# Tuning a minibinder against a putative kinase inhibitor protein

The target is a putative kinase inhibitor protein from Hyphomicrobiales, possibly just one domain of it. Its binding site comprises an exposed strand edge, the adjoining sheet face and the surrounding loops.

Target sequence: MKVSADGDNASPAIDWKTGPEGTRCFVVLMEDPDAAQPKPFVHWVVYDIPGNVTGLREGLPTEPILQDPKGVKQGTNSAGRTGYFGPKPPVGDPAHSYHFQVFALDVSSLDLDPGAPRDEVLSAMKGHVLASGRLVGTFERPSVK

Starting binder, 79 residues: GRFRLILEIELNPEGRSEEEVKRIGREFAEFFTEMLKEYERLDEVEIRLPEYGSEYFSARSLEEYRRGVEEAVDRLLSR

All structures here are computed, and each reported effect comes from a model's assessment of the interface, not from an experiment.

At the start, the binder's first strand pairs with the target's edge from Leu130 to Glu140. Its first helix lies against the target's sheet around Phe100 and Val102 and the loop from Ile14 to Glu21. Each design is compared with its parent, the best design so far.

## 1. K37L

Under K37L, predicted affinity for the target falls sharply. Binder Lys37, on the first helix, rests against target Asp15. Leucine removes a positive charge beside that acid, which may matter, but the variant cannot be placed reliably enough to check. The starting design remains the parent.

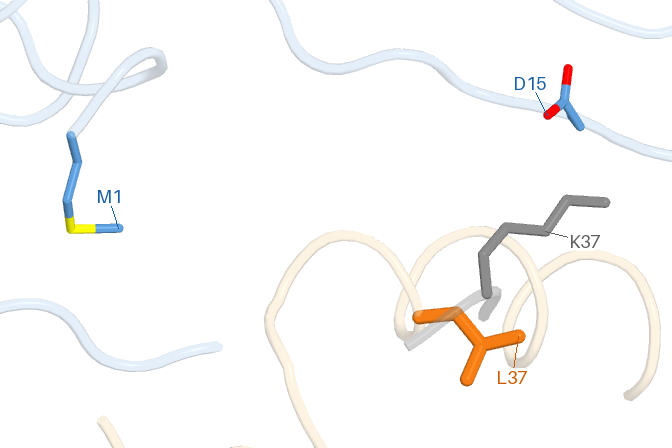
K37L near target Met1 and Asp15, with the old side chain in gray, the new one in orange and target residues in blue. Dashes in these pictures mark polar contacts in a single prediction; a bond that most other predictions lack is treated as absent in the text.

## 2. F28M

With F28M in place, the binder is predicted to outbind the parent. Phe28, on the same helix, packs against target Pro20, Val102, Ala104 and Ala131 through Gly133. Methionine keeps only Pro20, Ala131 and Ser132. Since contact shrinks, the benefit may come from a flexible chain fitting more comfortably than a rigid ring. F28M is carried forward.

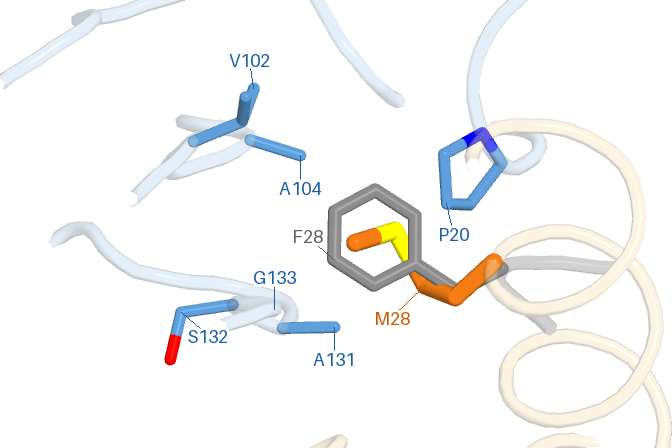
F28M with target Pro20, Val102, Ala104 and Ala131 through Gly133.

## 3. L5F, I9N and R16F

Together, L5F, I9N and R16F bring a large predicted regression. In the binder's first strand, Leu5 packs against target Leu135, while Ile9 grazes target Ser132 and Gly133. Binder Arg16, in a loop, brushes target Asp106 and Leu130. The variant has no dependable binding arrangement, so added bulk, a polar strand residue and a lost charge all remain suspects.

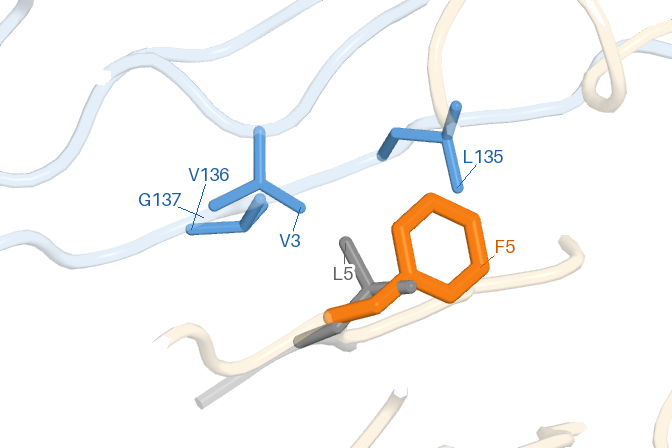
L5F, with the variant laid onto the parent's pose, near target Val3 and Leu135 through Gly137.

## 4. L7F, E30L and R48Q

The variant carrying L7F, E30L and R48Q is expected to bind less strongly than the parent. Phenylalanine at strand position 7 keeps leucine's contact with target Leu135 and adds Arg134. On the helix, Leu30 hardly reaches target Lys17, where glutamate offered an opposite charge. Gln48 removes a positive charge near target Arg134, and binder Met35 loses target Trp16. These mixed changes single out no cause.

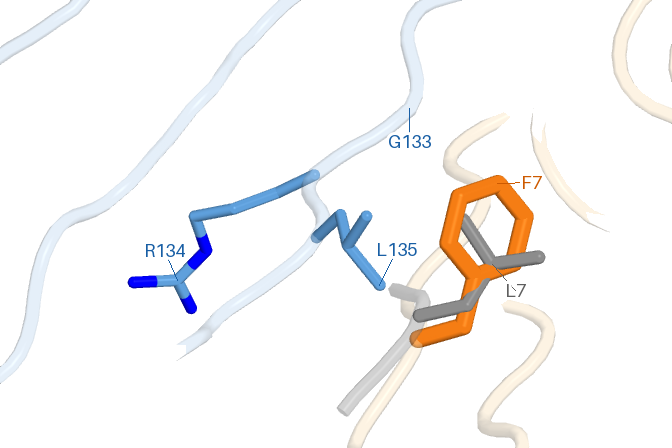
L7F beside target Gly133, Arg134 and Leu135.

## 5. F31W

Predicted affinity after F31W is greatly reduced. Binder Phe31 sits mid-helix against target Trp16, Gly19, Phe26 and Val102. Tryptophan keeps all but Gly19. Binder Phe32 gains target Phe100, but binder Glu34 and Met35 lose target Lys17 and Trp16, respectively. The larger ring may disturb how the helix seats against the loop.

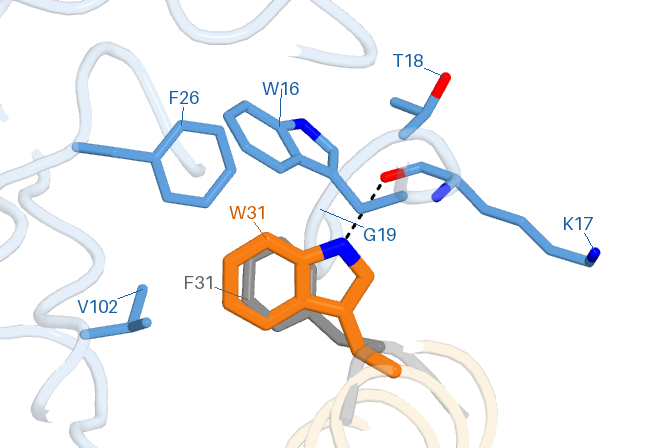
F31W among target Trp16 through Gly19, Phe26 and Val102.

## 6. F31R

Under F31R, predicted affinity drops steeply. The model cannot settle on a placement, so the new contacts are unknown. Arginine puts a charge where the binder's phenylalanine meets a largely hydrophobic pocket, and burying that charge is probably costly.

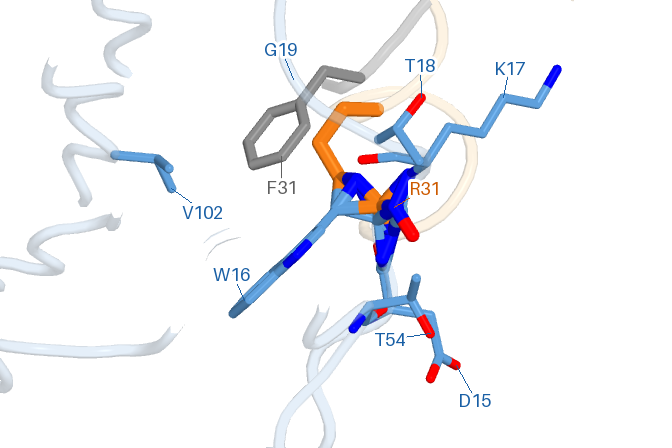
F31R with target Asp15 through Gly19, Thr54 and Val102.

## 7. F3L, F31E and M35L

With F3L, F31E and M35L in place, the binder is predicted to fall far short of the parent. Strand position 3 trades target Phe139 for Gly137. Binder Glu31 touches target Trp16 and hydrogen-bonds to the Lys17 backbone, but gives up Gly19, Phe26 and Val102. Binder Leu35 only skims target Ile14, Asp15 and Phe100, whereas methionine packed against Ile14, Trp16 and Phe100. Charge at position 31 is again a plausible culprit, though it is not isolated here.

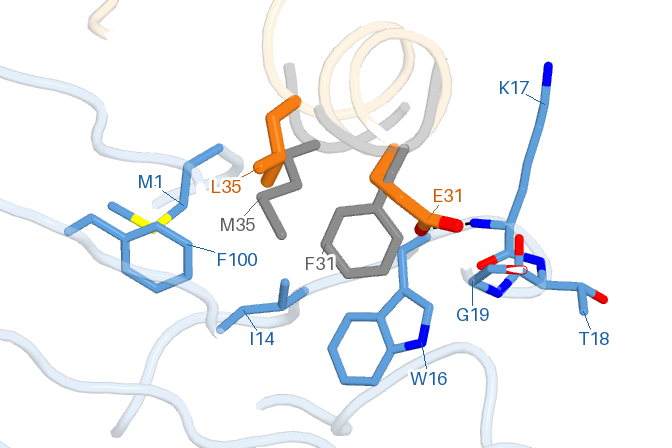
F31E and M35L with target Met1, Ile14, Trp16 through Gly19 and Phe100.

## 8. R2H, E10Y and K37Y

The combination of R2H, E10Y and K37Y is a major step back in modelled binding. In the parent, Arg2 lies loosely by target Thr138 through Glu140, Glu10 pairs its backbone with target Ser132, and Lys37 forms a salt bridge with target Asp15. Tyrosine cannot supply that bridge, but the variant's position is too uncertain to apportion the loss.

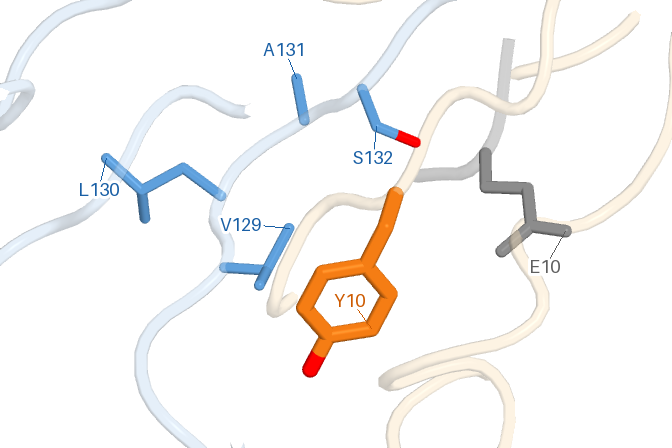
E10Y beside target Val129 through Ser132.

## 9. G1Y

The G1Y variant is predicted to bind much less strongly than the parent. Gly1, at the binder's tip, makes only glancing contact with target Glu140. A bulky ring might crowd the end of the strand pairing, but no trustworthy complex emerges, and the contacts leave the loss unexplained.

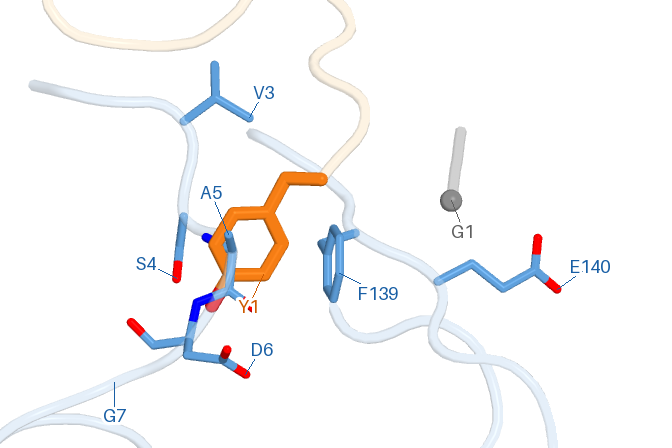
G1Y, with the variant laid onto the parent's pose, near target Val3 through Gly7, Phe139 and Glu140.

## 10. F3M, M35L and Y56T

Predicted affinity improves after F3M, M35L and Y56T. Binder Met3 keeps phenylalanine's packing against target Phe139. Binder Leu35 retains target Trp16 and Phe100 but lets go of Ile14. Position 56, on the binder's third strand, makes no lasting target contact before or after.

The contacts do not explain the gain, and no single mutation can take credit. M35L also appeared in design 7, a reminder that a mutation's companions matter. All three are carried forward.

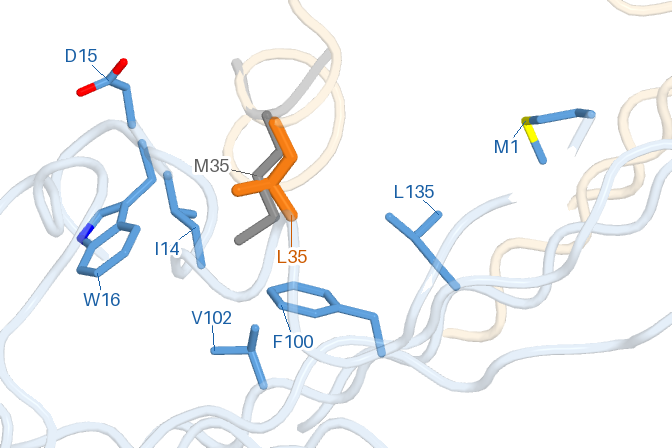
M35L with target Met1, Ile14 through Trp16, Phe100, Val102 and Leu135.

## 11. R23K

Under R23K, predicted affinity holds roughly steady. Either residue at this helix position forms a salt bridge with target Glu21, suggesting that the two positive side chains are interchangeable here. The parent keeps Arg23.

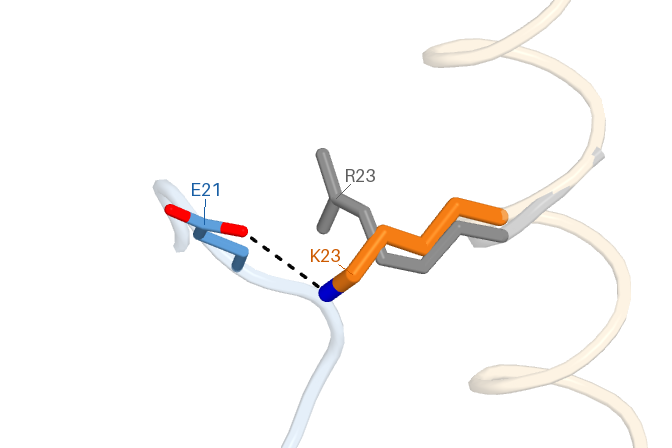
R23K beside target Glu21.

## 12. K37Y

With K37Y alone, the binder is predicted to underperform the parent. Lys37 now only brushes target Asp15, and tyrosine holds no consistent target contact. Both uncharged replacements, leucine and tyrosine, fare poorly, so even a loose attraction to Asp15 may be useful.

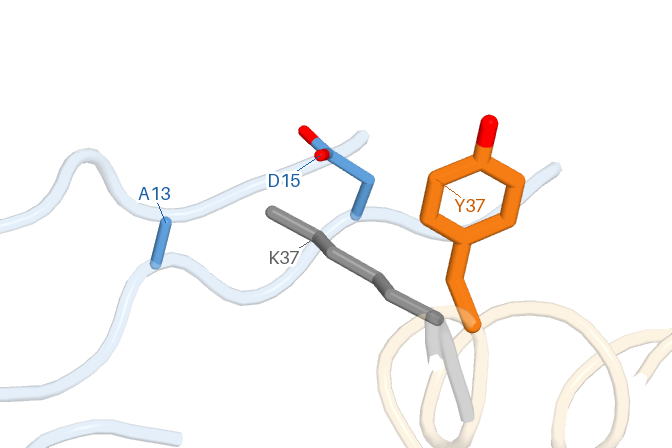
K37Y near target Ala13 and Asp15.

## 13. E38L

E38L is a predicted improvement on the parent. Glu38, at the end of the binder's first helix, has no persistent partner in the parent. Leucine packs against target Pro12 and Phe100, and its backbone hydrogen-bonds to that of target Lys2.

Binder Met3 also gains target Gly137 and binder Tyr39 gains target Leu135, although binder Leu35 loses target Trp16. Covering a hydrophobic patch that glutamate left unused probably explains the benefit. E38L is carried forward.

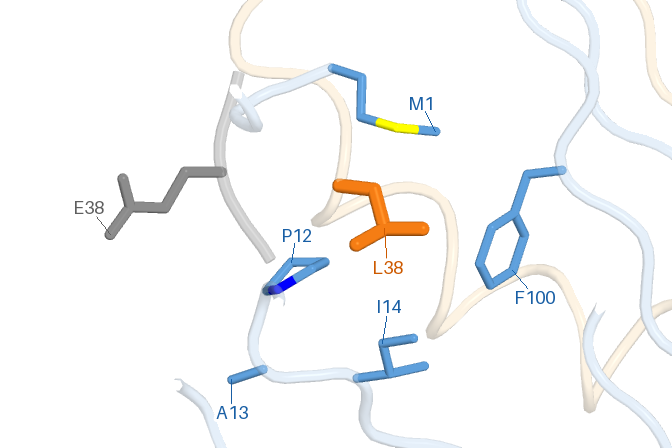
E38L, with the old binder laid onto the new pose, near target Met1, Pro12 through Ile14 and Phe100.

## 14. I6V

The I6V variant is expected to bind about as strongly as the parent. Strand position 6 hydrogen-bonds to target Val136 through its backbone in both designs. Isoleucine and valine both suit strands, and the extra carbon seems to add little. Ile6 stays.

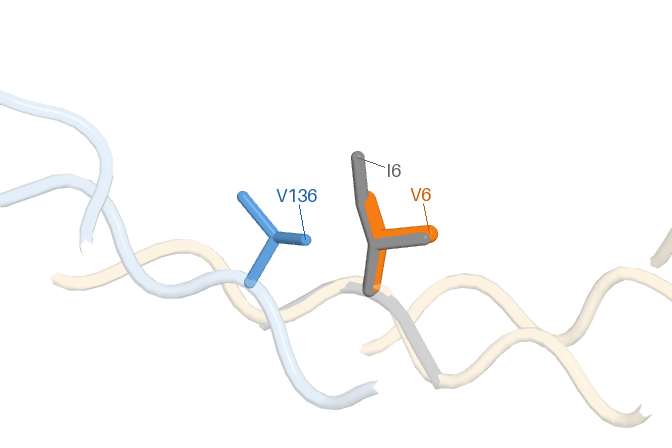
I6V beside target Val136.

## 15. L35F

Predicted affinity after L35F is essentially unchanged. Phenylalanine adds target Trp16 and Val102 to leucine's contacts with Ile14 and Phe100, and binder Lys37 bridges to target Asp15. However, binder Leu38 loses target Pro12, and binder Arg66 approaches the like-charged target Lys17. Gains and losses may cancel, and the parent keeps Leu35.

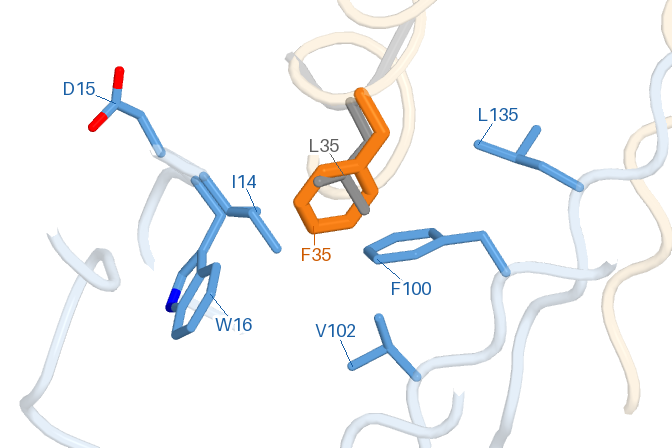
L35F with target Ile14 through Trp16, Phe100, Val102 and Leu135.

## 16. R4L

Under R4L, modelled affinity stays about level. Leucine preserves this strand position's backbone pairing with target Thr138 and adds further hydrogen bonding to it through the backbone. Arginine's charge appears dispensable, but with no advantage to the swap, Arg4 stays.

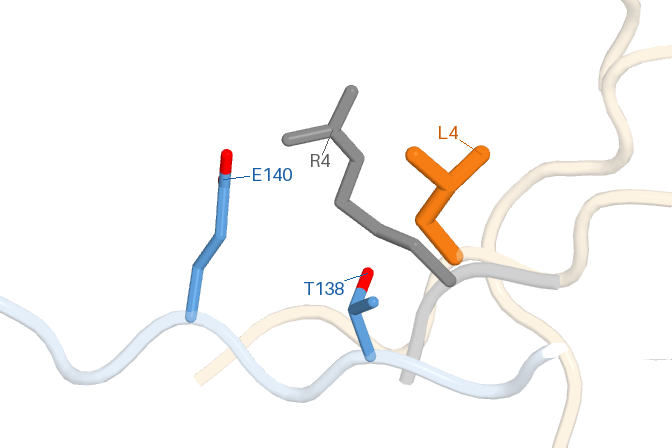
R4L near target Thr138 and Glu140.

## 17. R4D, L5A and E27R

With R4D, L5A and E27R in place, the binder is predicted to trail the parent badly. Binder Asp4 loses the backbone bond to target Thr138, Ala5 scarcely reaches target Leu135 and Val136, and Arg2 loses its pairing with target Glu140. On the helix, Arg27 lies along target Thr18 through Pro20, shedding both a like-charge encounter with Glu21 and a hydrogen bond to its backbone.

Aspartate is a poor strand former and alanine offers little packing, so a fraying strand is a reasonable inference. The individual effects cannot be separated.

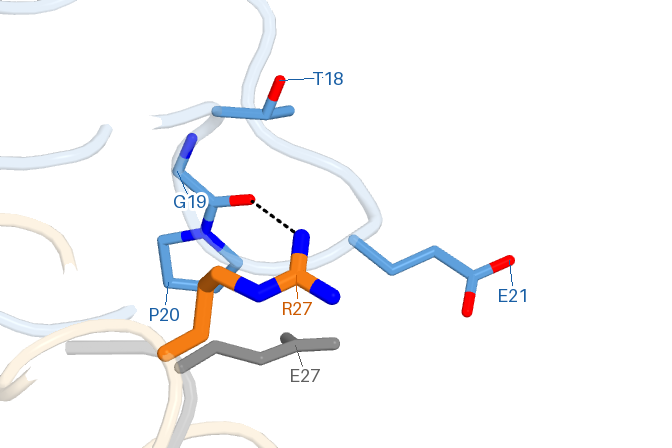
E27R beside target Thr18 through Glu21.

## 18. F31L

F31L brings no appreciable predicted change from the parent. Leucine keeps target Trp16 and Phe26 while giving up Gly19 and Val102. Set beside tryptophan, arginine and glutamate, this suggests that the pocket accepts a moderately sized hydrophobic residue, aromatic or not. Phe31 stays.

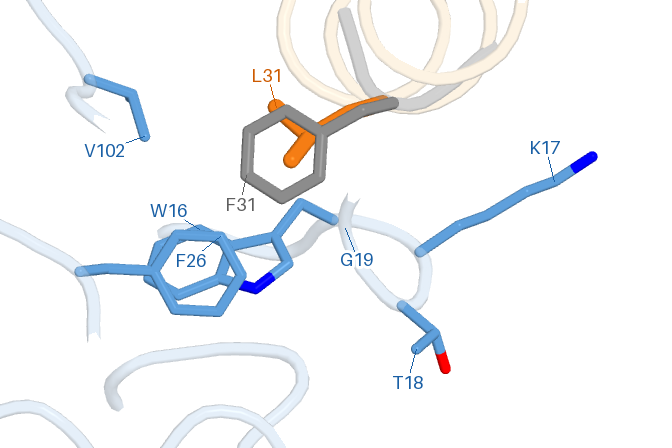
F31L among target Trp16 through Gly19, Phe26 and Val102.

## 19. N12Q

The N12Q variant is predicted to bind less strongly than the parent. At the end of the binder's first strand, Asn12 hydrogen-bonds to the backbone of target Val129. Glutamine loses that bond while keeping the pairing and packing with target Leu130.

Farther away, binder Phe32 loses target Leu135 and binder Leu38 loses target Pro12 and Phe100. New contacts with target Arg134 and Lys17 apparently do not compensate. The longer amide may be a poor geometric fit, and Asn12 stays.

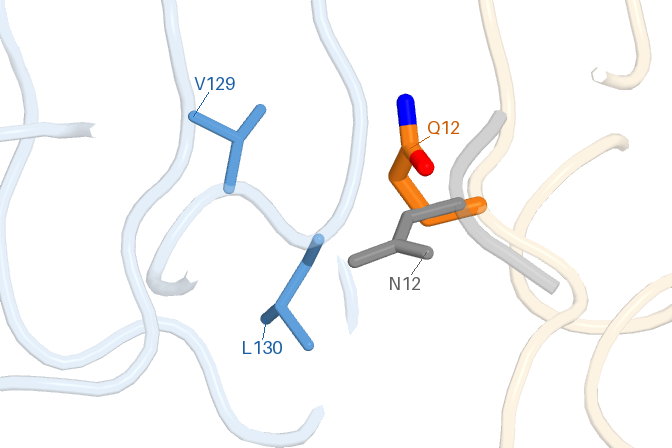
N12Q beside target Val129 and Leu130.

## The resulting binder

The best design overall is design 13, which carries F3M, F28M, M35L, E38L and Y56T. It is predicted to bind far better than the starting design, and its interface is modelled with confidence.

Final sequence: GRMRLILEIELNPEGRSEEEVKRIGREMAEFFTELLKLYERLDEVEIRLPEYGSETFSARSLEEYRRGVEEAVDRLLSR

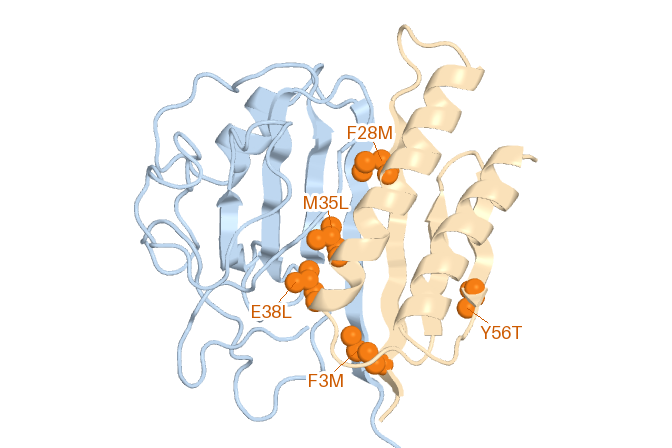
The final complex, with the target in pale blue, the binder in pale orange and side chains that differ from the start as orange spheres.

## What this target wants from a binder

The predictions favor an intact strand pairing, with binder positions 2, 4, 6, 8, 10 and 12 bonded through their backbones to the target's edge from Glu140 to Leu130. Positions 4 and 6 tolerate some side-chain variation, while position 12 prefers asparagine to glutamine. Binder Leu5 and Leu7 cover target Leu135, although neither was tested alone.

Along the helix, the predictions favor hydrophobic side chains of the appropriate size. These are methionine at 28 against target Pro20, Ala131 and Ser132, phenylalanine or leucine at 31 against target Trp16 and Phe26, leucine or phenylalanine at 35 against target Ile14 and Phe100, and leucine at 38 against target Pro12 and Phe100. More contact is not automatically better.

At the rim, the modelled interface pairs opposite charges: arginine or lysine at binder position 23 with target Glu21, binder Glu8 with target Arg134, and binder Arg16 with target Asp106. The predictions also favor keeping lysine at 37 near target Asp15. They argue against tryptophan or a charge at 31, tyrosine at the binder's tip, and combinations that loosen the paired strand.